Client: Which surface of the target does the binder cover? The target is an invasion associated locus B family protein from Hyphomicrobiales.

Target sequence: MFPGFPAVPTLALAFASALACAGPASAKTKPAPKAEQSGAASADTTKTGKPSQLASYGDWGVFLAQSDKSKTCYALATPKDRAPAGLKRDPAYFFISNRPGENVREEISVIMGFPMKEGGGRAEIAGSRFDLIVAGANAWIKNQAEEAAFVDALKKGSKLIVKASSLKGHVTTDIYSLTGLAQALERVEKECP

Starting binder: QEEEEEKKRFYRSVEPALDFVEYEYPDDPEIQKRVKKGLEMVENRASPDEIIDYLNKYTAKLD

Consultant: This helical minibinder lies across a face of β-strands rich in aromatic side chains, bordered by loops and charged residues. Its first helix makes most of the contacts, while its third helix and tail reach the loops. Every structure and binding outcome here is computed rather than measured. The starting design is our first reference.

Client: The first candidate changes the binder's Phe20 to Gln, Glu30 to Lys and Arg34 to Tyr. Phe20, in the first helix, rests on the target's Phe63, Tyr74, Leu76, Tyr93 and Phe95; the others, in the second helix, make no lasting contact. Is it correct to say this outperforms the reference?

Consultant: No, it is predicted to underperform. Gln20 hydrogen-bonds to Tyr74 but leaves Phe63, and the binder shifts. Lys30 and Tyr34 stay off the target. Lost aromatic packing could matter, but the three mutations cannot be separated here.

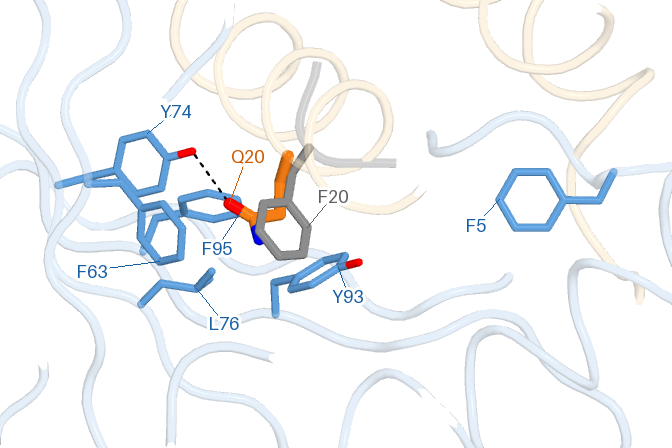
Binder Phe20 to Gln near target Tyr74, Tyr93 and Phe95, with the old side chain gray, the new one orange and target residues blue. Throughout, dashed lines are the polar contacts of just the one model drawn; some don't hold up in repeat predictions, and the text doesn't count them.

Client: Do Arg9 to Gln, Phe10 to Thr and Lys37 to Glu improve binding? In the first helix, Arg9 forms salt bridges with the target's Glu107 and Glu147, and both it and Phe10 lean on Trp140. Lys37 has no stable partner.

Consultant: No, predicted binding is far worse, and no reliable placement emerges. Removing both a positive charge and an aromatic ring around Trp140 probably dismantles an anchor.

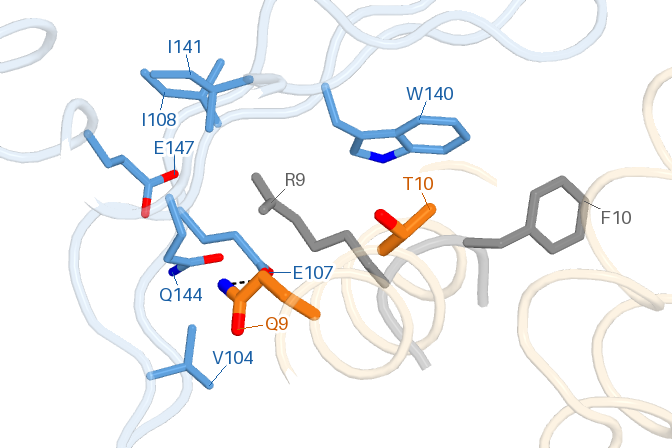
Arg9 to Gln and Phe10 to Thr, with target Glu107, Trp140 and Glu147.

Client: Verdict on Pro16 to Leu? The proline sits within the first helix, against the target's Phe95.

Consultant: Beneficial in the prediction, so this becomes the reference. The binder shifts, and Leu16 touches Tyr74 as well as Phe95. Leucine plausibly fills that aromatic surface better, and it restores a helical backbone hydrogen bond that proline cannot donate.

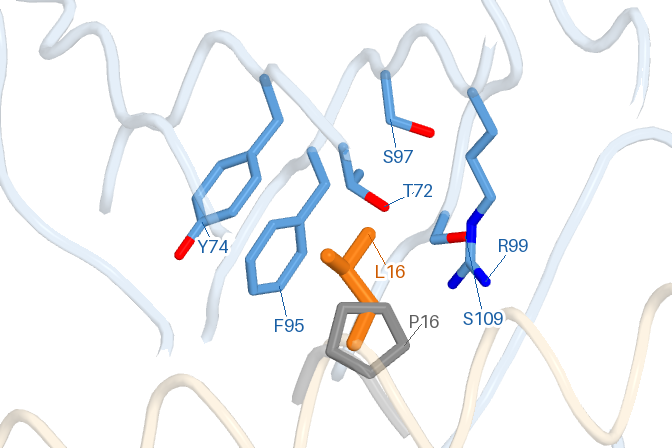
Pro16 to Leu, with target Tyr74 and Phe95.

Client: Is the version with Val14 to Lys, Tyr25 to Phe and Leu62 to Phe a better binder? Val14 grazes the target's Asn138, and loop residue Tyr25 grazes Pro91 and Tyr93. Leu62, in the tail, nestles among Leu87, Arg89, Phe114 and Ser166.

Consultant: No, it is modelled as much poorer. Lys14 finds no partner, Phe25 rests on Pro91 and Tyr93, and Phe62 leaves Leu87 and Ser166 for Asp90 and Lys168. The binder's Phe10 and Ile52 also lose the target's Ala135. A ring may fit the leucine's niche badly, though the other mutations could contribute.

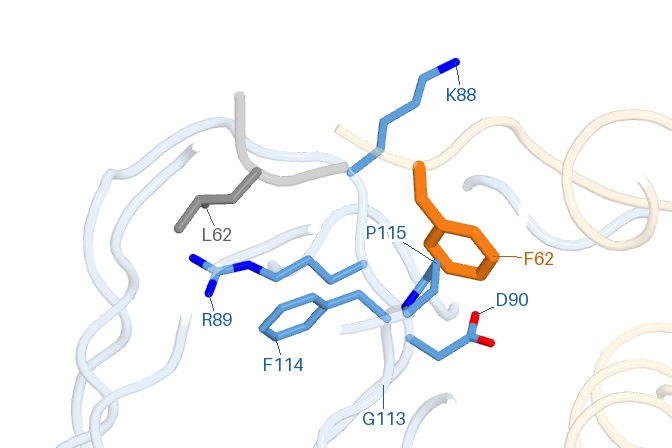
Leu62 to Phe near target Arg89, Asp90 and Phe114, with the old binder laid onto the new pose.

Client: Next are Arg9 to Glu, Glu24 to Pro and Ile52 to Val. Arg9 pairs with the two target glutamates, Glu24 has no steady contact, and Ile52, in the third helix, lies on the target's Ala135 and Gly136. Does this outperform the reference?

Consultant: No, it is predicted to underperform badly, with no trustworthy binding arrangement. Glu9 would likely repel Glu107 and Glu147, and Pro24 could distort the first helix.

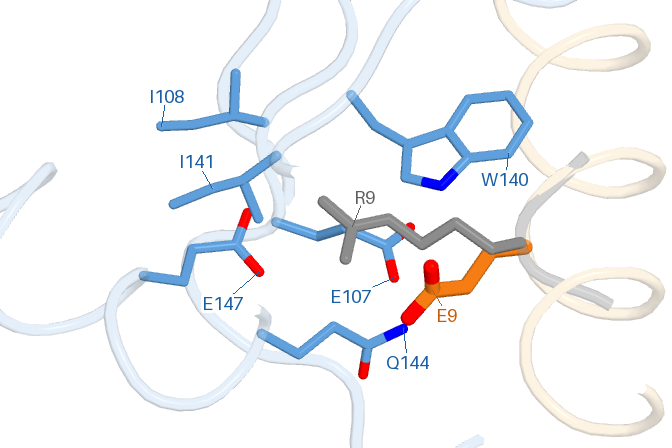
Arg9 to Glu, laid onto the earlier pose, with target Glu107, Trp140 and Glu147.

Client: Does Phe20 to Gln alone improve binding? The ring still covers the aromatic patch around the target's Tyr93 and Phe95.

Consultant: No, predicted binding stays about the same. Gln20 hydrogen-bonds to Tyr74 and keeps Leu76, Tyr93 and Phe95, so the polar bond may offset the lost ring. The first candidate's setback may therefore reflect its other mutations, or its having Pro16.

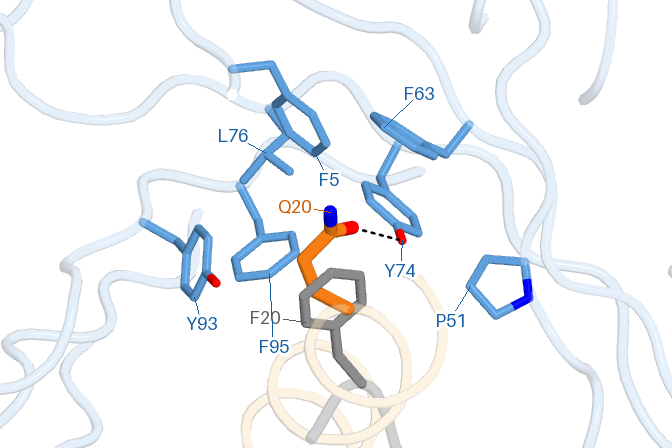
Phe20 to Gln, with target Phe63, Tyr74, Leu76, Tyr93 and Phe95.

Client: Verdict on Val14 to Ala? This first-helix valine only brushes the target's Asn138.

Consultant: Neutral, as computed. Alanine brushes it too, suggesting that the valine's extra bulk contributes little.

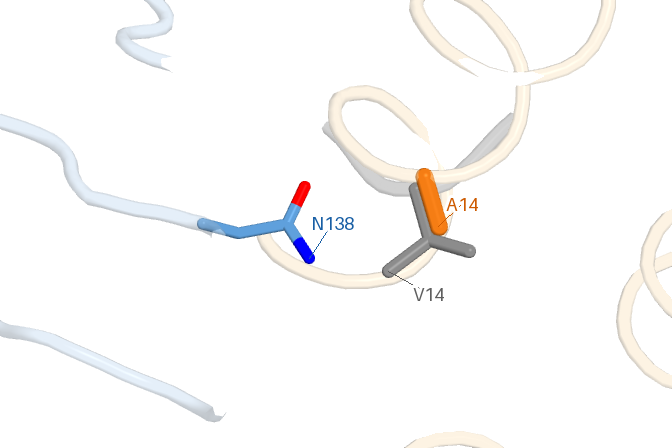
Val14 to Ala, beside target Asn138.

Client: Is the binder better with Phe20 to Val, Tyr25 to Lys and Ile52 to Gln? These residues respectively cover the aromatic patch, skim the target's Pro91 and Tyr93, and touch Ala135 and Gly136.

Consultant: No, the two are predicted to be on par. Val20 keeps only Tyr93 and Phe95, Lys25 has no partner, and Gln52 keeps Ala135. The binder's Arg12 gains a salt bridge to the target's Glu102, which might compensate. These positions seem fairly tolerant.

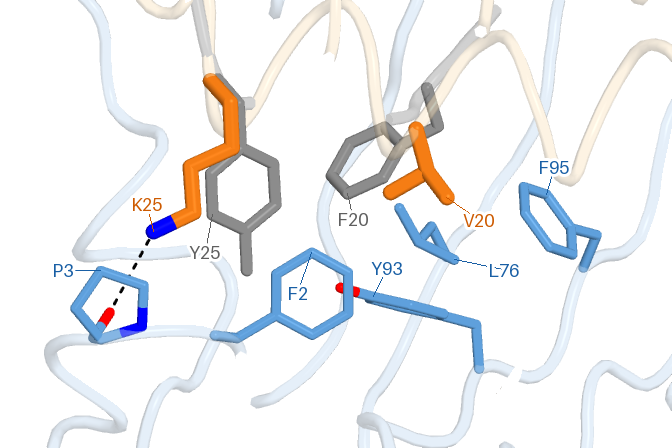
Phe20 to Val and Tyr25 to Lys, with target Leu76, Tyr93 and Phe95 and the old binder laid onto the new pose.

Client: The binder's terminal Asp63 hydrogen-bonds to the target's Ser166 and the backbone of Leu167 and Lys168. Would Asp63 to Arg outperform the reference?

Consultant: No, modelled performance is level. Arg63 gives up those bonds and just skims Lys88. The contacts do not explain why that costs so little.

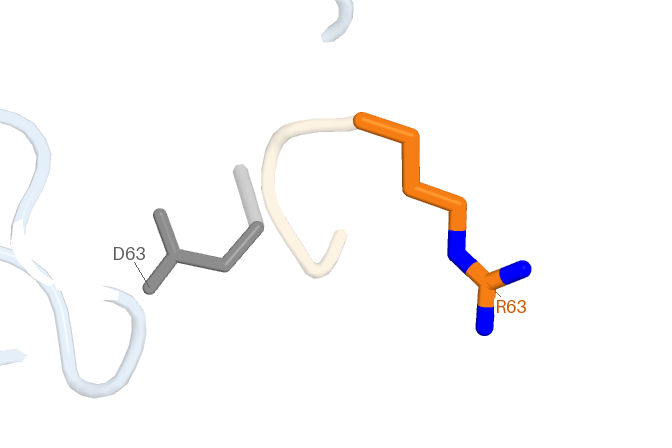
Asp63 to Arg, with the old binder laid onto the new pose and no target residue close enough to draw.

Client: Do Glu6 to Ser, Arg12 to Glu and Ala60 to Arg improve binding? In the first helix, Glu6 grazes the target's Ile133 and Trp140, while Arg12 lies against Arg99 and Val104 and pairs with Glu107. Ala60, in the tail, touches Arg89 and bonds through its backbone to Asp90.

Consultant: No, binding is expected to worsen. Ser6 still only grazes the surface. Glu12 pairs with Arg99 but sits near the acidic Glu102 and Glu107, and the binder's Glu15 loses its own bridge to Arg99. Arg60 lies against Lys88 and Arg89. Like charges at either site may be responsible.

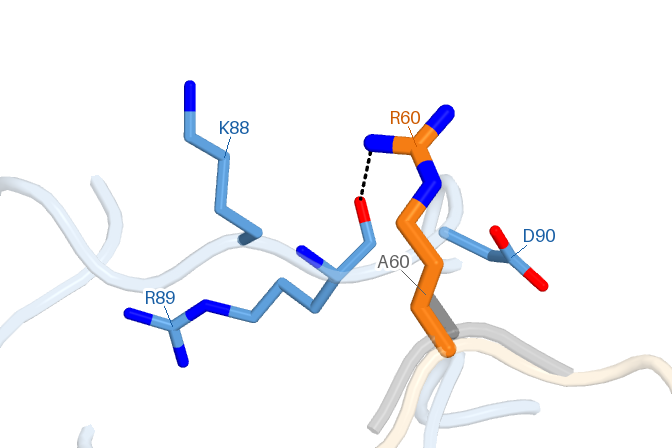
Ala60 to Arg near target Lys88, Arg89 and Asp90, with the old binder laid onto the new pose.

Client: Verdict on Arg12 to His, Val14 to Asn and Leu62 to Glu? Arg12 bridges to the target's Glu107, Val14 skims Asn138, and Leu62 sits by Leu87 and Phe114.

Consultant: Detrimental, by the prediction. His12 hydrogen-bonds to Glu102 but lacks the salt bridge, and Asn14 stays marginal. Glu62 trades the leucine's packing for a hydrogen bond to His170. Those new bonds probably fail to repay what is lost.

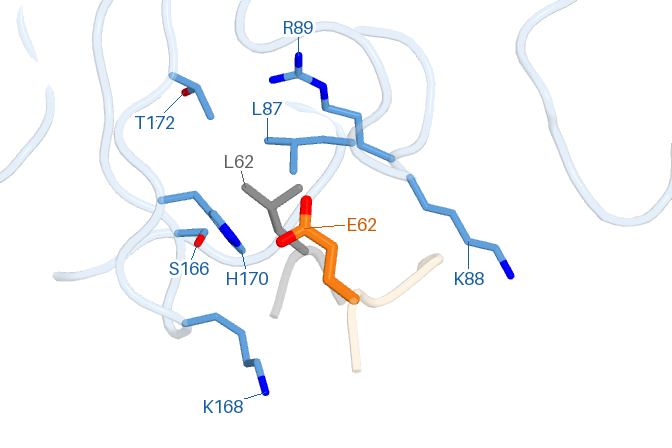
Leu62 to Glu, with target Leu87, Arg89, Ser166 and His170.

Client: Is the Arg9 to Asp, Arg12 to Tyr and Phe20 to Met version a better binder? Both arginines pair with the target's Glu107, Arg9 also with Glu147, and Phe20 covers the aromatic patch.

Consultant: No, it is predicted to be far poorer. Met20 keeps all the ring's partners, and Tyr12 hydrogen-bonds to Ser97. Asp9 bonds to Trp140 but puts a negative charge beside Glu107. Losing both arginines' salt bridges is the likeliest cause.

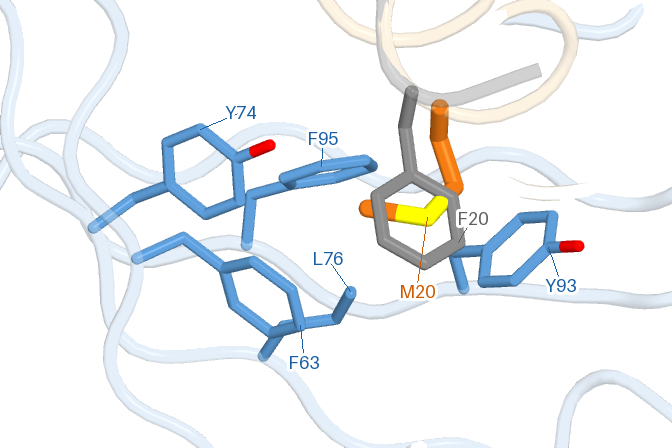
Phe20 to Met near target Phe63, Tyr74, Tyr93 and Phe95, with the old binder laid onto the new pose.

Client: Does Tyr25 to Phe alone outperform the reference? The tyrosine lightly touches the target's Pro91 and Tyr93.

Consultant: No, computed performance is on par. Phe25 settles on the target's Pro6 and Val8 as the binder shifts. The hydroxyl seems dispensable, which points to Lys14 or Phe62 in the earlier candidate containing Phe25.

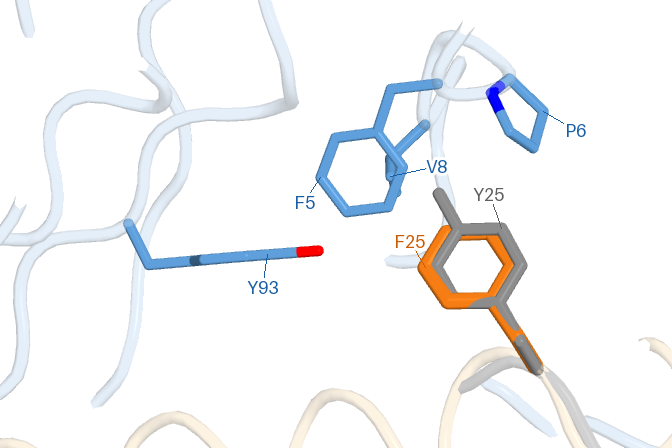
Tyr25 to Phe near target Phe5, Pro6 and Val8, with the old binder laid onto the new pose.

Client: Do Phe20 to Gln, Leu55 to Gln and Thr59 to Met improve binding? Phe20 covers the aromatic patch, Leu55 in the third helix makes no lasting contact, and Thr59 in the tail touches the target's Phe114 and Pro115.

Consultant: Yes, predicted binding goes up, and this becomes the reference. Gln20 again bonds to Tyr74, and Gln55 stays off the target. Met59 keeps the threonine's partners and adds Gly113 and Ala137. Since Gln20 alone is neutral, methionine's longer nonpolar reach is an appealing explanation, but Gln55 or the combination could matter too.

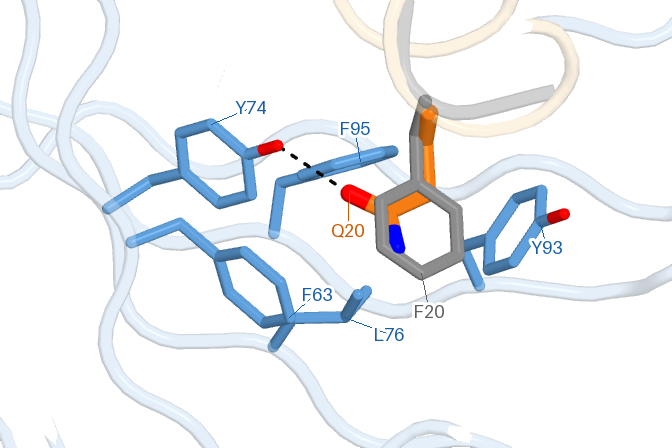
Phe20 to Gln near target Tyr74, Tyr93 and Phe95, with the old binder laid onto the new pose.

Client: Verdict on Glu6 to Asn, Ser13 to Val and Tyr25 to Phe? Glu6 grazes the target's Ile133 and Trp140, and Ser13, in the first helix, hydrogen-bonds to Ser109 and Asn138. Tyr25 now rests on Pro6 and Val8, bonding to Pro6's backbone.

Consultant: Neutral, as modelled. Asn6 hydrogen-bonds to Trp140, Val13 sits against Ser109, Ile111 and Asn138, and Phe25 loses steady contact. The gains and losses may cancel.

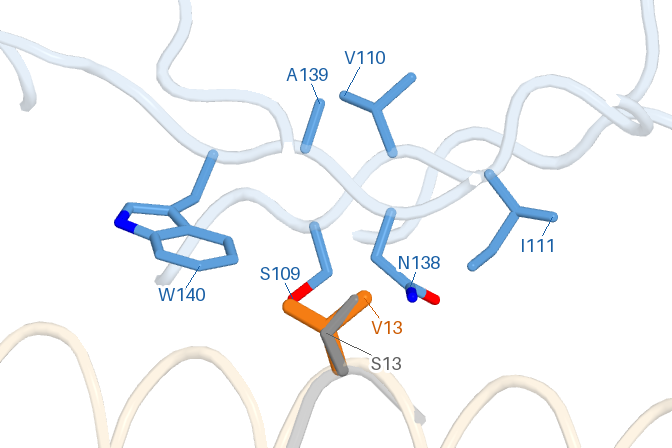
Ser13 to Val, with target Ser109, Ile111 and Asn138.

Client: Does Asp63 to Arg make this reference a better binder? Here the aspartate lies against the target's Lys168.

Consultant: No, a poorer one in the prediction. Arg63 finds no partner, the binder's Lys61 leaves the target's Pro115, and Leu62 loses a backbone bond to Ser166. A positive charge near Lys168 may unsettle the tail, but the same mutation is neutral on the previous reference, so any penalty seems to depend on context.

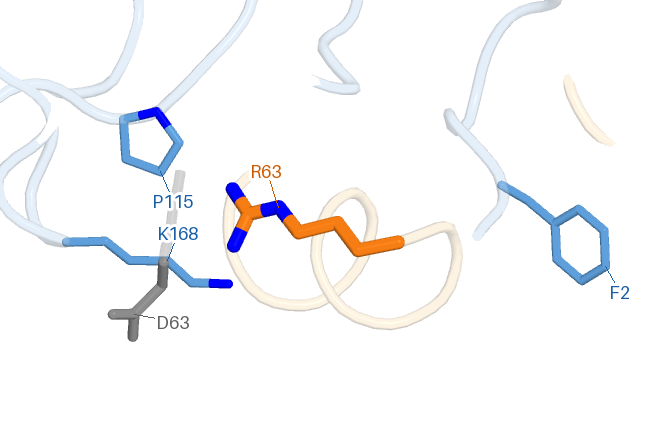
Asp63 to Arg near target Pro115 and Lys168, with the old binder laid onto the new pose.

Client: Which design comes out best overall?

Consultant: The one carrying Pro16 to Leu, Phe20 to Gln, Leu55 to Gln and Thr59 to Met. It is predicted to bind far better than the start, with a confidently modelled interface.

Final binder: QEEEEEKKRFYRSVELALDQVEYEYPDDPEIQKRVKKGLEMVENRASPDEIIDYQNKYMAKLD

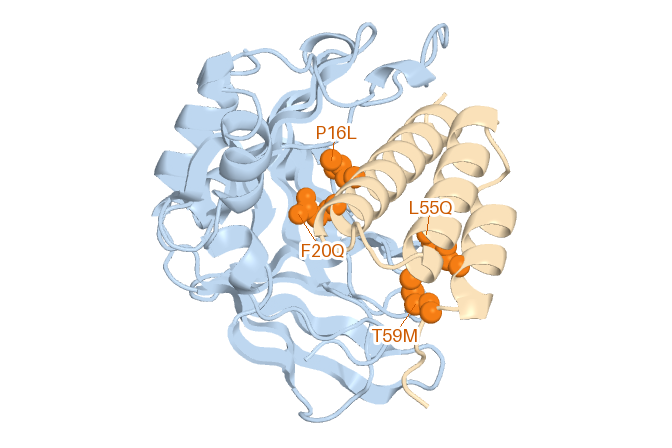
The final complex, with the target pale blue, the binder pale orange and side chains that differ from the start as orange spheres.

Client: So what does this target want from a binder?

Consultant: The predictions favor arginines at binder positions 9 and 12, facing the target's Glu102, Glu107 and Glu147, with Phe10 against Trp140 and Glu15 opposite Arg99. Every candidate replacing Arg9 fares far worse, although each carries other mutations.

On the aromatic face they favor leucine over proline at position 16, the only gain traced to a single mutation. Position 20 accepts phenylalanine or a glutamine that bonds to Tyr74, and position 25 is tolerant. In the tail they favor nonpolar Met59 and Leu62 around the target's Phe114, though neither is tested alone.

They argue against acidic residues at 9 or 12, a ring or negative charge at 62, and arginine at 60 or 63 beside the target's basic loops. Most of these cautions rest on combined mutations and remain inferences.